# A Minibinder for a DUF1640 Domain-Containing Protein

The target is a DUF1640 domain-containing protein from Pseudomonadota.

Target sequence: MSGAVAFDALKFVERLEAGGFTHAQAKAAAEAFSEATGQELATKRDLREVETRLEAKIETSVANLKVDILRWLVVTQIALGGFVYAAIKFVK

Starting binder: GPEEKREALKAEKEAVIRFLEAVYEIVLERDAADMAATRALYALADSEEDKEEVRQAARNLKGINGFMLEALLEIKREVERELAAL

A model of the two together, with the target as the first chain:
């Protein structure tokens, strides 16, 4: 299922009529539900699109974080190495 | 006189030893931070290729830090020998 669910208006009307609703009442309810269901399905599609974009953003952010951490490790290691070298030279 | 100069030189070498010990502690703390950072990167790695890249970085950092620690200890021991000769 790619994300859409078909609403069976005929079956909905039949069940309401079996429950005691008139045909006109059942038809009006089915039409109202169909409109609401269509809006809800569009909203669920929008939410899935947001989910997909967020997942991609998270993956990109994690990759960027890994690069940043490695870069800082290298930069600060060079700085520490320089400090240690200076400390040894100061003693000598 | 000569005794005063000898005592001043001893005090100087003792101060150098304390300085080298402080630098040694700084490198130890950095090594701990390096290992913590690479452990975090390993936990975030999604593939065996990425995990191996992190392991190699950890080995390189450990090697560099170890080299600095050994160099500091060697110099400290040299100064200690000079102090003992006074």
């Amino acid at each position: 299922m790619s994300g859409a669910v078909a609403f069976d208006a005929l079956k909905f009307v039949e069940r309401l009529e079996a429950g005691g609703f008139t045909h006109a009442q059942a038809k009006a309810a089915a039409e109202a539900f169909s409109e609401a269901t269509g809006q809800e399905l569009a909203t669920k599609r929008d939410l899935r699109e947001v989910e997909t974009r967020l997942e991609a953003k998270i993956e990109t952010s994690v990759a960027n974080l890994k690069v940043d951490i490695l870069r800082w490790l290298v930069v600060t290691q060079i700085a520490l190495g320089g400090f240690v070298y200076a400390a040894i030279k100061f003693v000598k | 006189g000569p005794e005063e100069k000898r005592e001043a030189l001893k005090a100087e070498k003792e101060a150098v030893i304390r300085f080298l010990e402080a630098v040694y502690e700084i490198v130890l703390e950095r090594d701990a931070a390096d290992m913590a950072a690479t452990r975090a990167l390993y936990a975030l790695a999604d593939s065996e290729e990425d995990k191996e890249e992190v392991r190699q970085a950890a080995r390189n950092l450990k090697g560099i830090n170890g080299f600095m620690l050994e160099a500091l200890l060697e110099i400290k021991r040299e100064v200690e020998r000079e102090l003992a000769a006074l």

All structures and effects on binding are computed predictions, and none has been tested experimentally.

## L41Y

The first candidate, L41Y in helix 1, ranks lower than its parent, the starting binder. Leu41 nestles among target Lys66, Ile69 and Leu70, whereas the tyrosine candidate cannot be placed reliably. The rigid ring may be too bulky here.

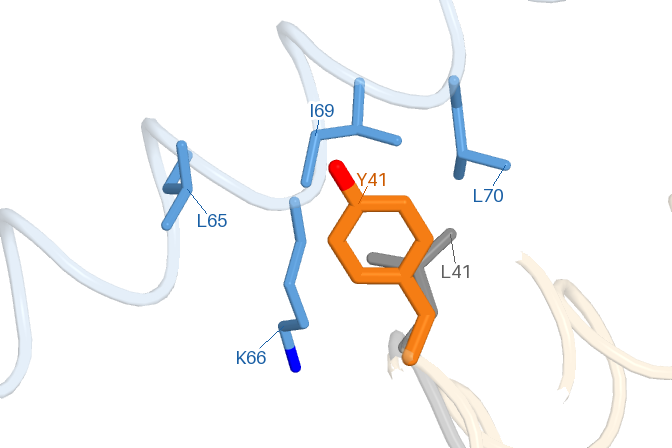
L41Y overlaid on the parent's pose, with the old side chain gray, the new one orange, and target Leu65, Lys66, Ile69 and Leu70 blue. Dashes in these pictures mark polar contacts in a single prediction; the description keeps to bonds found in a majority of the models.

## M68I

Predicted affinity falls with M68I in helix 2. Met68 lies against target Leu80 and Val84. The shorter, β-branched isoleucine may lack the necessary reach, although the candidate's pose is uncertain.

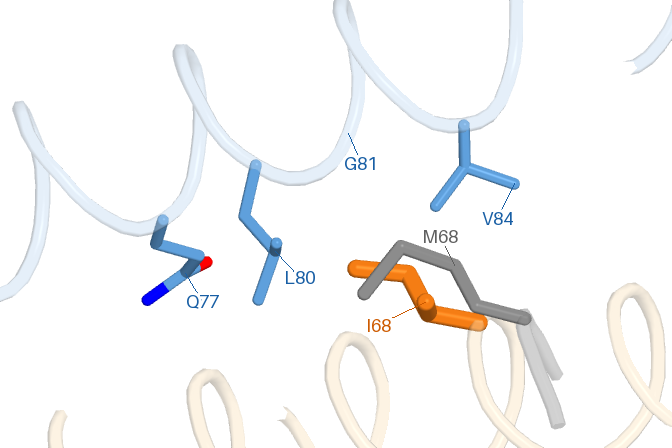
M68I beside target Gln77, Leu80, Gly81 and Val84.

## F19M

With F19M in helix 1, the candidate is predicted to bind more weakly. Phe19 covers target Ala87 and Val91. Methionine yields no dependable pose, and may be too flexible to replace the ring.

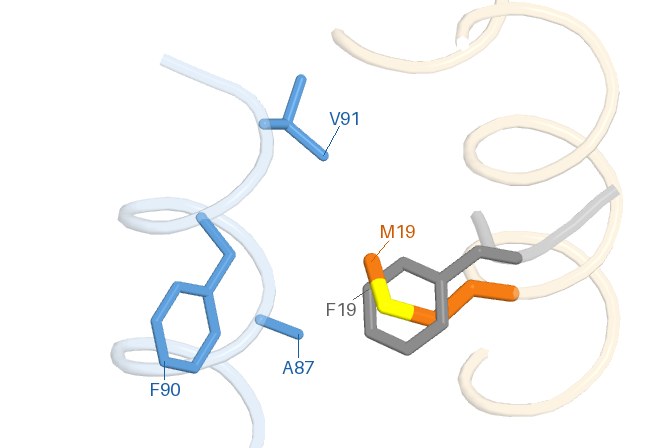
F19M with target Ala87, Phe90 and Val91.

## V16G

V16G in helix 1 ranks higher and becomes the parent. Val16 rests on target Val91, which glycine only grazes, while binder Leu72 gains contact with target Ile88. Removing the side chain may let the helices settle more closely on the target.

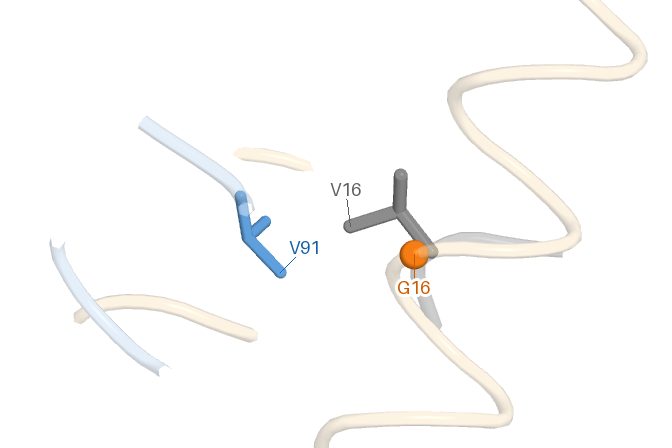
V16G next to target Val91.

## L41M

L41M leaves predicted affinity about level and is not kept. Methionine preserves leucine's contacts with target Lys66, Ile69 and Leu70, though binder Ala37 loses target Leu73. A pliable nonpolar chain apparently fits where tyrosine does not.

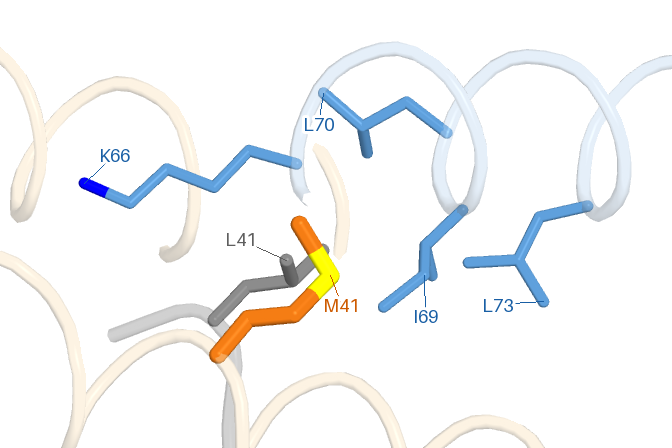
L41M among target Lys66, Ile69, Leu70 and Leu73.

## L20F and V23L

Together, L20F and V23L in helix 1 rank far lower. Position 20 shifts from target Val91 to Ile88 and Lys92, while position 23 keeps target Phe83 but loses Ala87. Two larger side chains may crowd this stretch, but their effects cannot be separated.

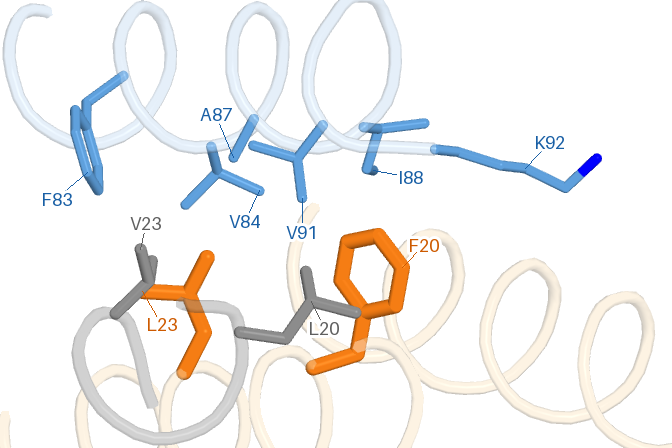
L20F and V23L with target Phe83, Val84, Ala87, Ile88, Val91 and Lys92.

## F19V and L20W

Predicted affinity falls sharply when F19V accompanies L20W. The parent's Phe19 meets target Ala87, Phe90 and Val91, and its Leu20 also meets Val91. The candidate has no reliable pose; lost coverage at 19, added bulk at 20, or both could be responsible.

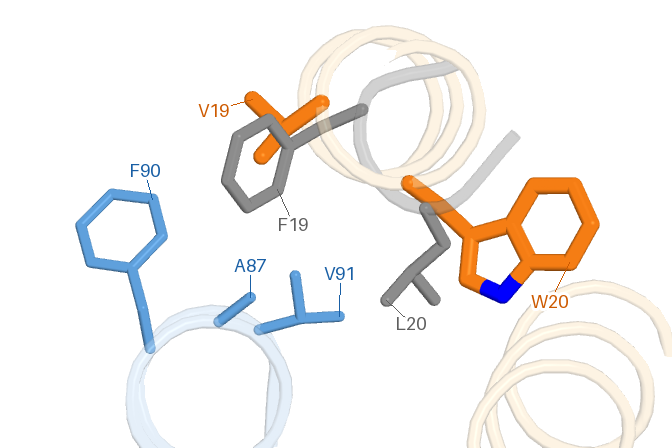
F19V and L20W overlaid on the parent's pose, near target Ala87, Phe90 and Val91.

## D34W

The helix 1 mutation D34W ranks lower. Asp34 only brushes target Leu73 and Gln77, whereas tryptophan presses against both, reaches Thr76 and Leu80, and hydrogen-bonds to Thr76. Binder Val27 also gains target Leu80, and binder Asp46 forms a salt bridge with target Lys66. These added contacts do not explain the decline.

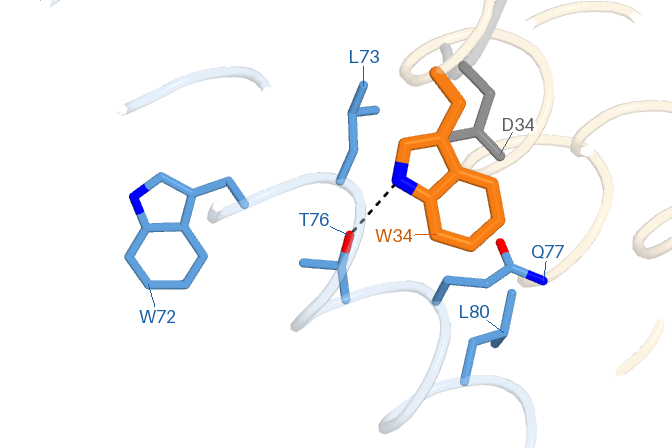
D34W facing target Trp72, Leu73, Thr76, Gln77 and Leu80.

## L44K and I75Y

A candidate carrying L44K in helix 1 and I75Y in helix 2 is predicted to bind far more weakly. The parent's Leu44 touches target Lys66, and its Ile75 touches target Ile88 and Lys92. With the new pose uncertain, charge repulsion near Lys66 and crowding by tyrosine are both possible causes.

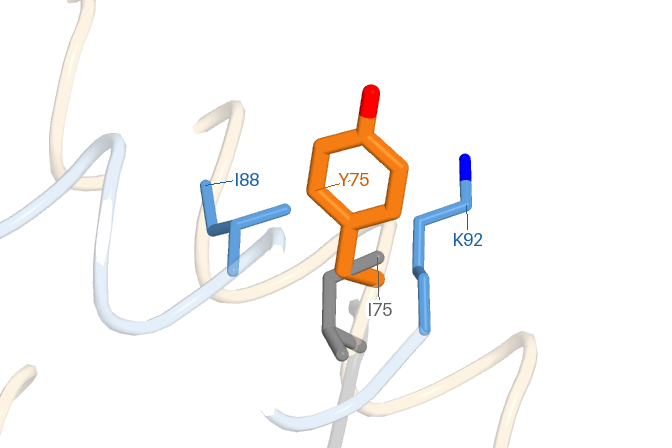
I75Y beside target Ile88 and Lys92.

## A32E and I75K

Pairing A32E with I75K hardly changes the ranking, so the parent stays. Position 32 in helix 1 makes no lasting target contact either way. Lys75 keeps target Ile88 and exchanges Lys92 for Val91, hydrogen-bonding to the latter's backbone. Binder Lys13 bonds to the backbone of target Lys92, and binder Phe19 and Val27 gain target Phe83 and Leu80, respectively. Lysine's hydrocarbon stem may substitute for isoleucine.

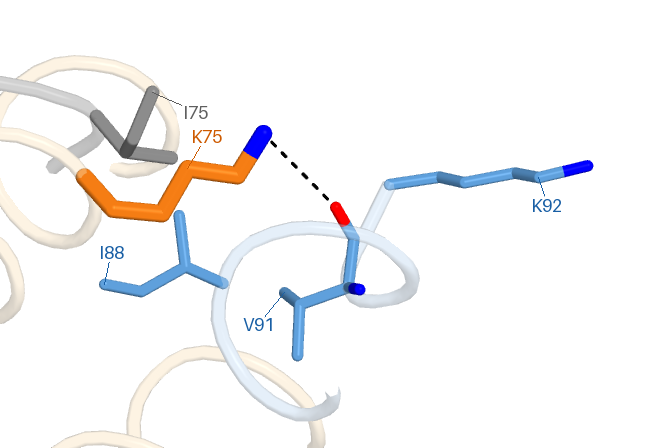
I75K with target Ile88, Val91 and Lys92.

## V23K and L61D

With V23K in helix 1 and L61D in helix 2, predicted affinity falls steeply. Val23 sits against target Phe83 and Ala87, and binder Leu61 against target Gln77. No trustworthy pose emerges, but burying a charge at either site is plausibly costly.

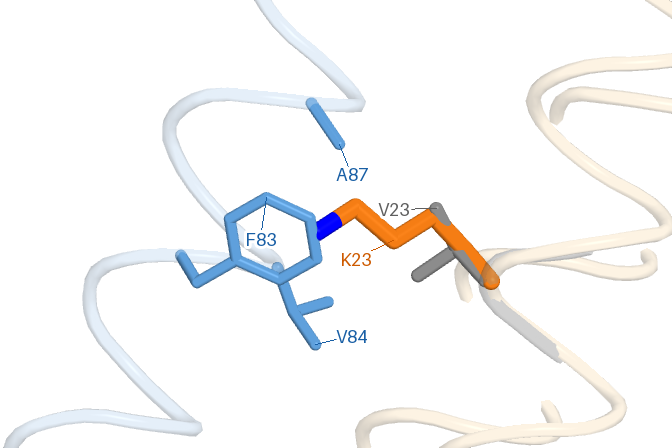
V23K overlaid on the parent's pose, near target Phe83, Val84 and Ala87.

## L20Y

L20Y alone ranks far lower. Leucine contacts target Val91, while tyrosine leaves the complex poorly defined. All three candidates with an aromatic residue at 20 suffer large losses, suggesting little room for a ring, though only this one isolates the position.

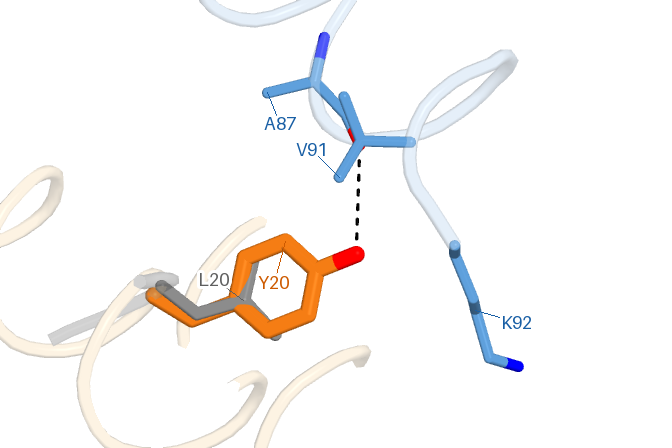
L20Y near target Ala87, Val91 and Lys92.

## A71M

Predicted affinity holds steady with A71M in helix 2, which is not retained. Methionine turns a glancing contact with target Ile88 into a fuller one, with no evident benefit.

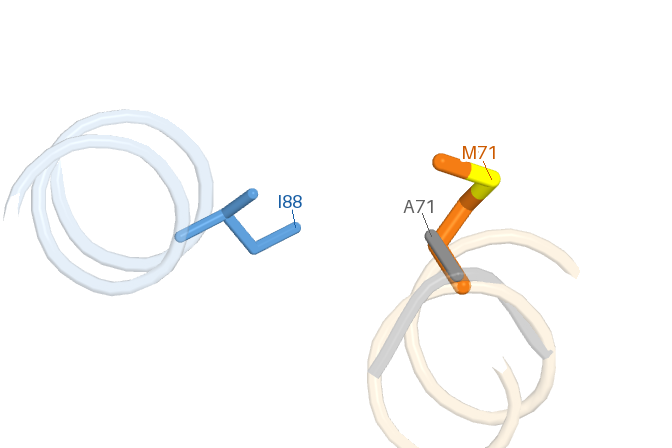
A71M next to target Ile88.

## D50E and A57L

The candidate combining D50E and A57L in helix 2 is predicted to bind more tightly and becomes the parent. Glu50 retains aspartate's salt bridge to target Lys66, and binder Asp46 joins it. Binder Leu57 skims target Leu70 and Leu73, where alanine makes no stable contact. Meanwhile, binder Arg30 gains target Trp72 but loses its hydrogen bond to Gln77. Better charge pairing or extra nonpolar cover could account for the gain; neither mutation is tested alone.

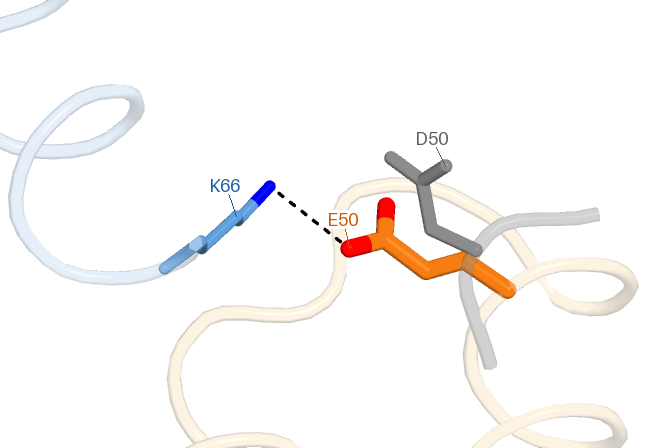
D50E beside target Lys66.

## F19I

F19I ranks about level with the parent and is set aside. Isoleucine keeps target Phe90 and Val91 but gives up Ala87, and binder Val23 moves from target Ala87 to Val84. Aromaticity seems dispensable here, and isoleucine may offer a firmer shape than methionine.

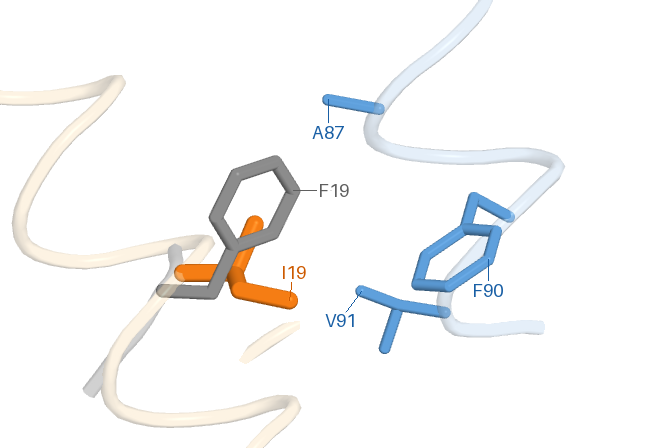
F19I with target Ala87, Phe90 and Val91.

## R30H

Predicted affinity rises with R30H in helix 1, and the mutation is carried forward. Arginine contacts target Trp72, Thr76 and Leu80, hydrogen-bonding to Thr76 and the Leu73 backbone. Histidine still lies against Thr76 and Leu80 but bonds to target Gln77 instead. Binder Val27 and Ala33 gain target Leu80 and Trp72, respectively, suggesting that the compact ring lets its neighbors approach.

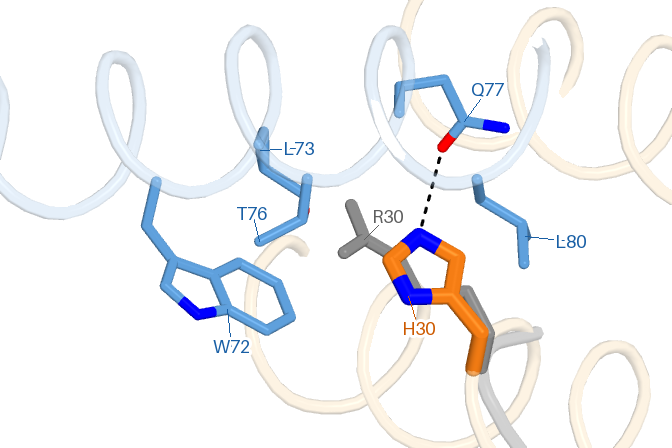
R30H facing target Trp72, Leu73, Thr76, Gln77 and Leu80.

## L57I

L57I makes no clear difference to predicted affinity, and leucine stays. Both isomers make only marginal contact with target Leu70 and Leu73, which may be why branching matters little.

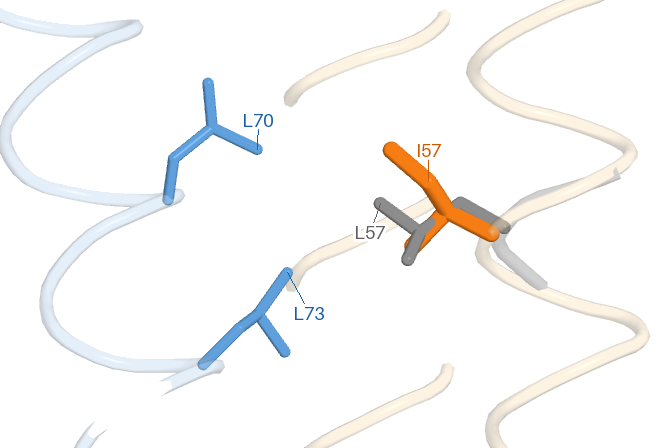
L57I near target Leu70 and Leu73.

## I64V

The ranking is essentially unchanged by I64V in helix 2, which is not adopted. Valine largely gives up isoleucine's contact with target Gln77, while binder Ile26 gains target Phe83, perhaps in compensation.

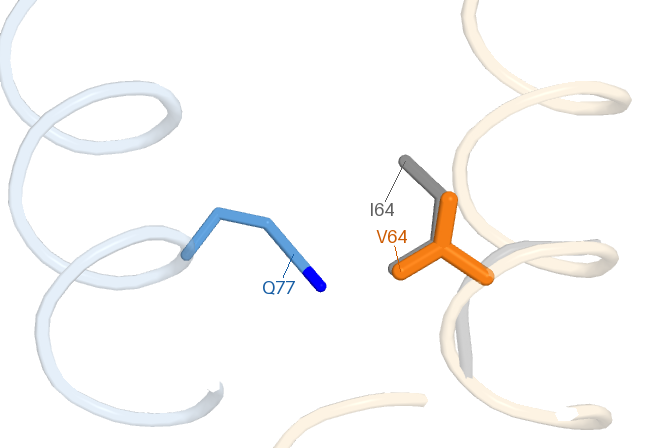
I64V beside target Gln77.

## V16G, R30H, D50E and A57L together

The best candidate carries these four mutations. It ranks far higher than the starting binder, and its interface is modeled with confidence.

Final binder: GPEEKREALKAEKEAGIRFLEAVYEIVLEHDAADMAATRALYALADSEEEKEEVRQLARNLKGINGFMLEALLEIKREVERELAAL

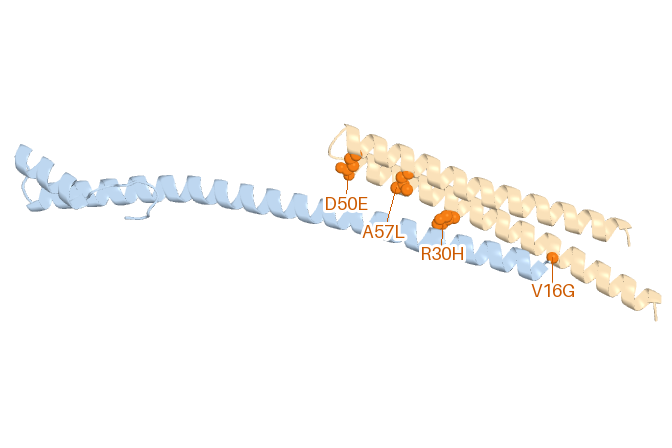
The final complex, with the target pale blue, the binder pale orange, and side chains that differ from the start as orange spheres.

## What the predictions favor

The predictions favor a mostly nonpolar binder face along the target helix. At one end, binder positions 19, 20 and 23 cover target Phe83, Ala87, Phe90 and Val91, preferably with phenylalanine or isoleucine at 19, leucine at 20 and valine at 23. Nearby, glycine outranks valine at 16. Binder Met68, Leu72 and Ile75 follow target Leu80, Val84 and Ile88. At the other end, leucine or methionine at 41 suits target Ile69 and Leu70.

Polar groups have specific partners. Binder His30 and Asn65 hydrogen-bond to target Gln77, binder Asp46 and Glu50 pair with target Lys66, and binder Glu78 and Glu82 pair with target Lys92.

The predictions disfavor aromatic rings at binder position 20, tyrosine at 41, tryptophan at 34, methionine at 19 and isoleucine at 68. Lysine at 23 or 44, aspartate at 61 and tyrosine at 75 are also suspect, though only from paired mutations. On this target, a close fit appears to matter more than additional contacts.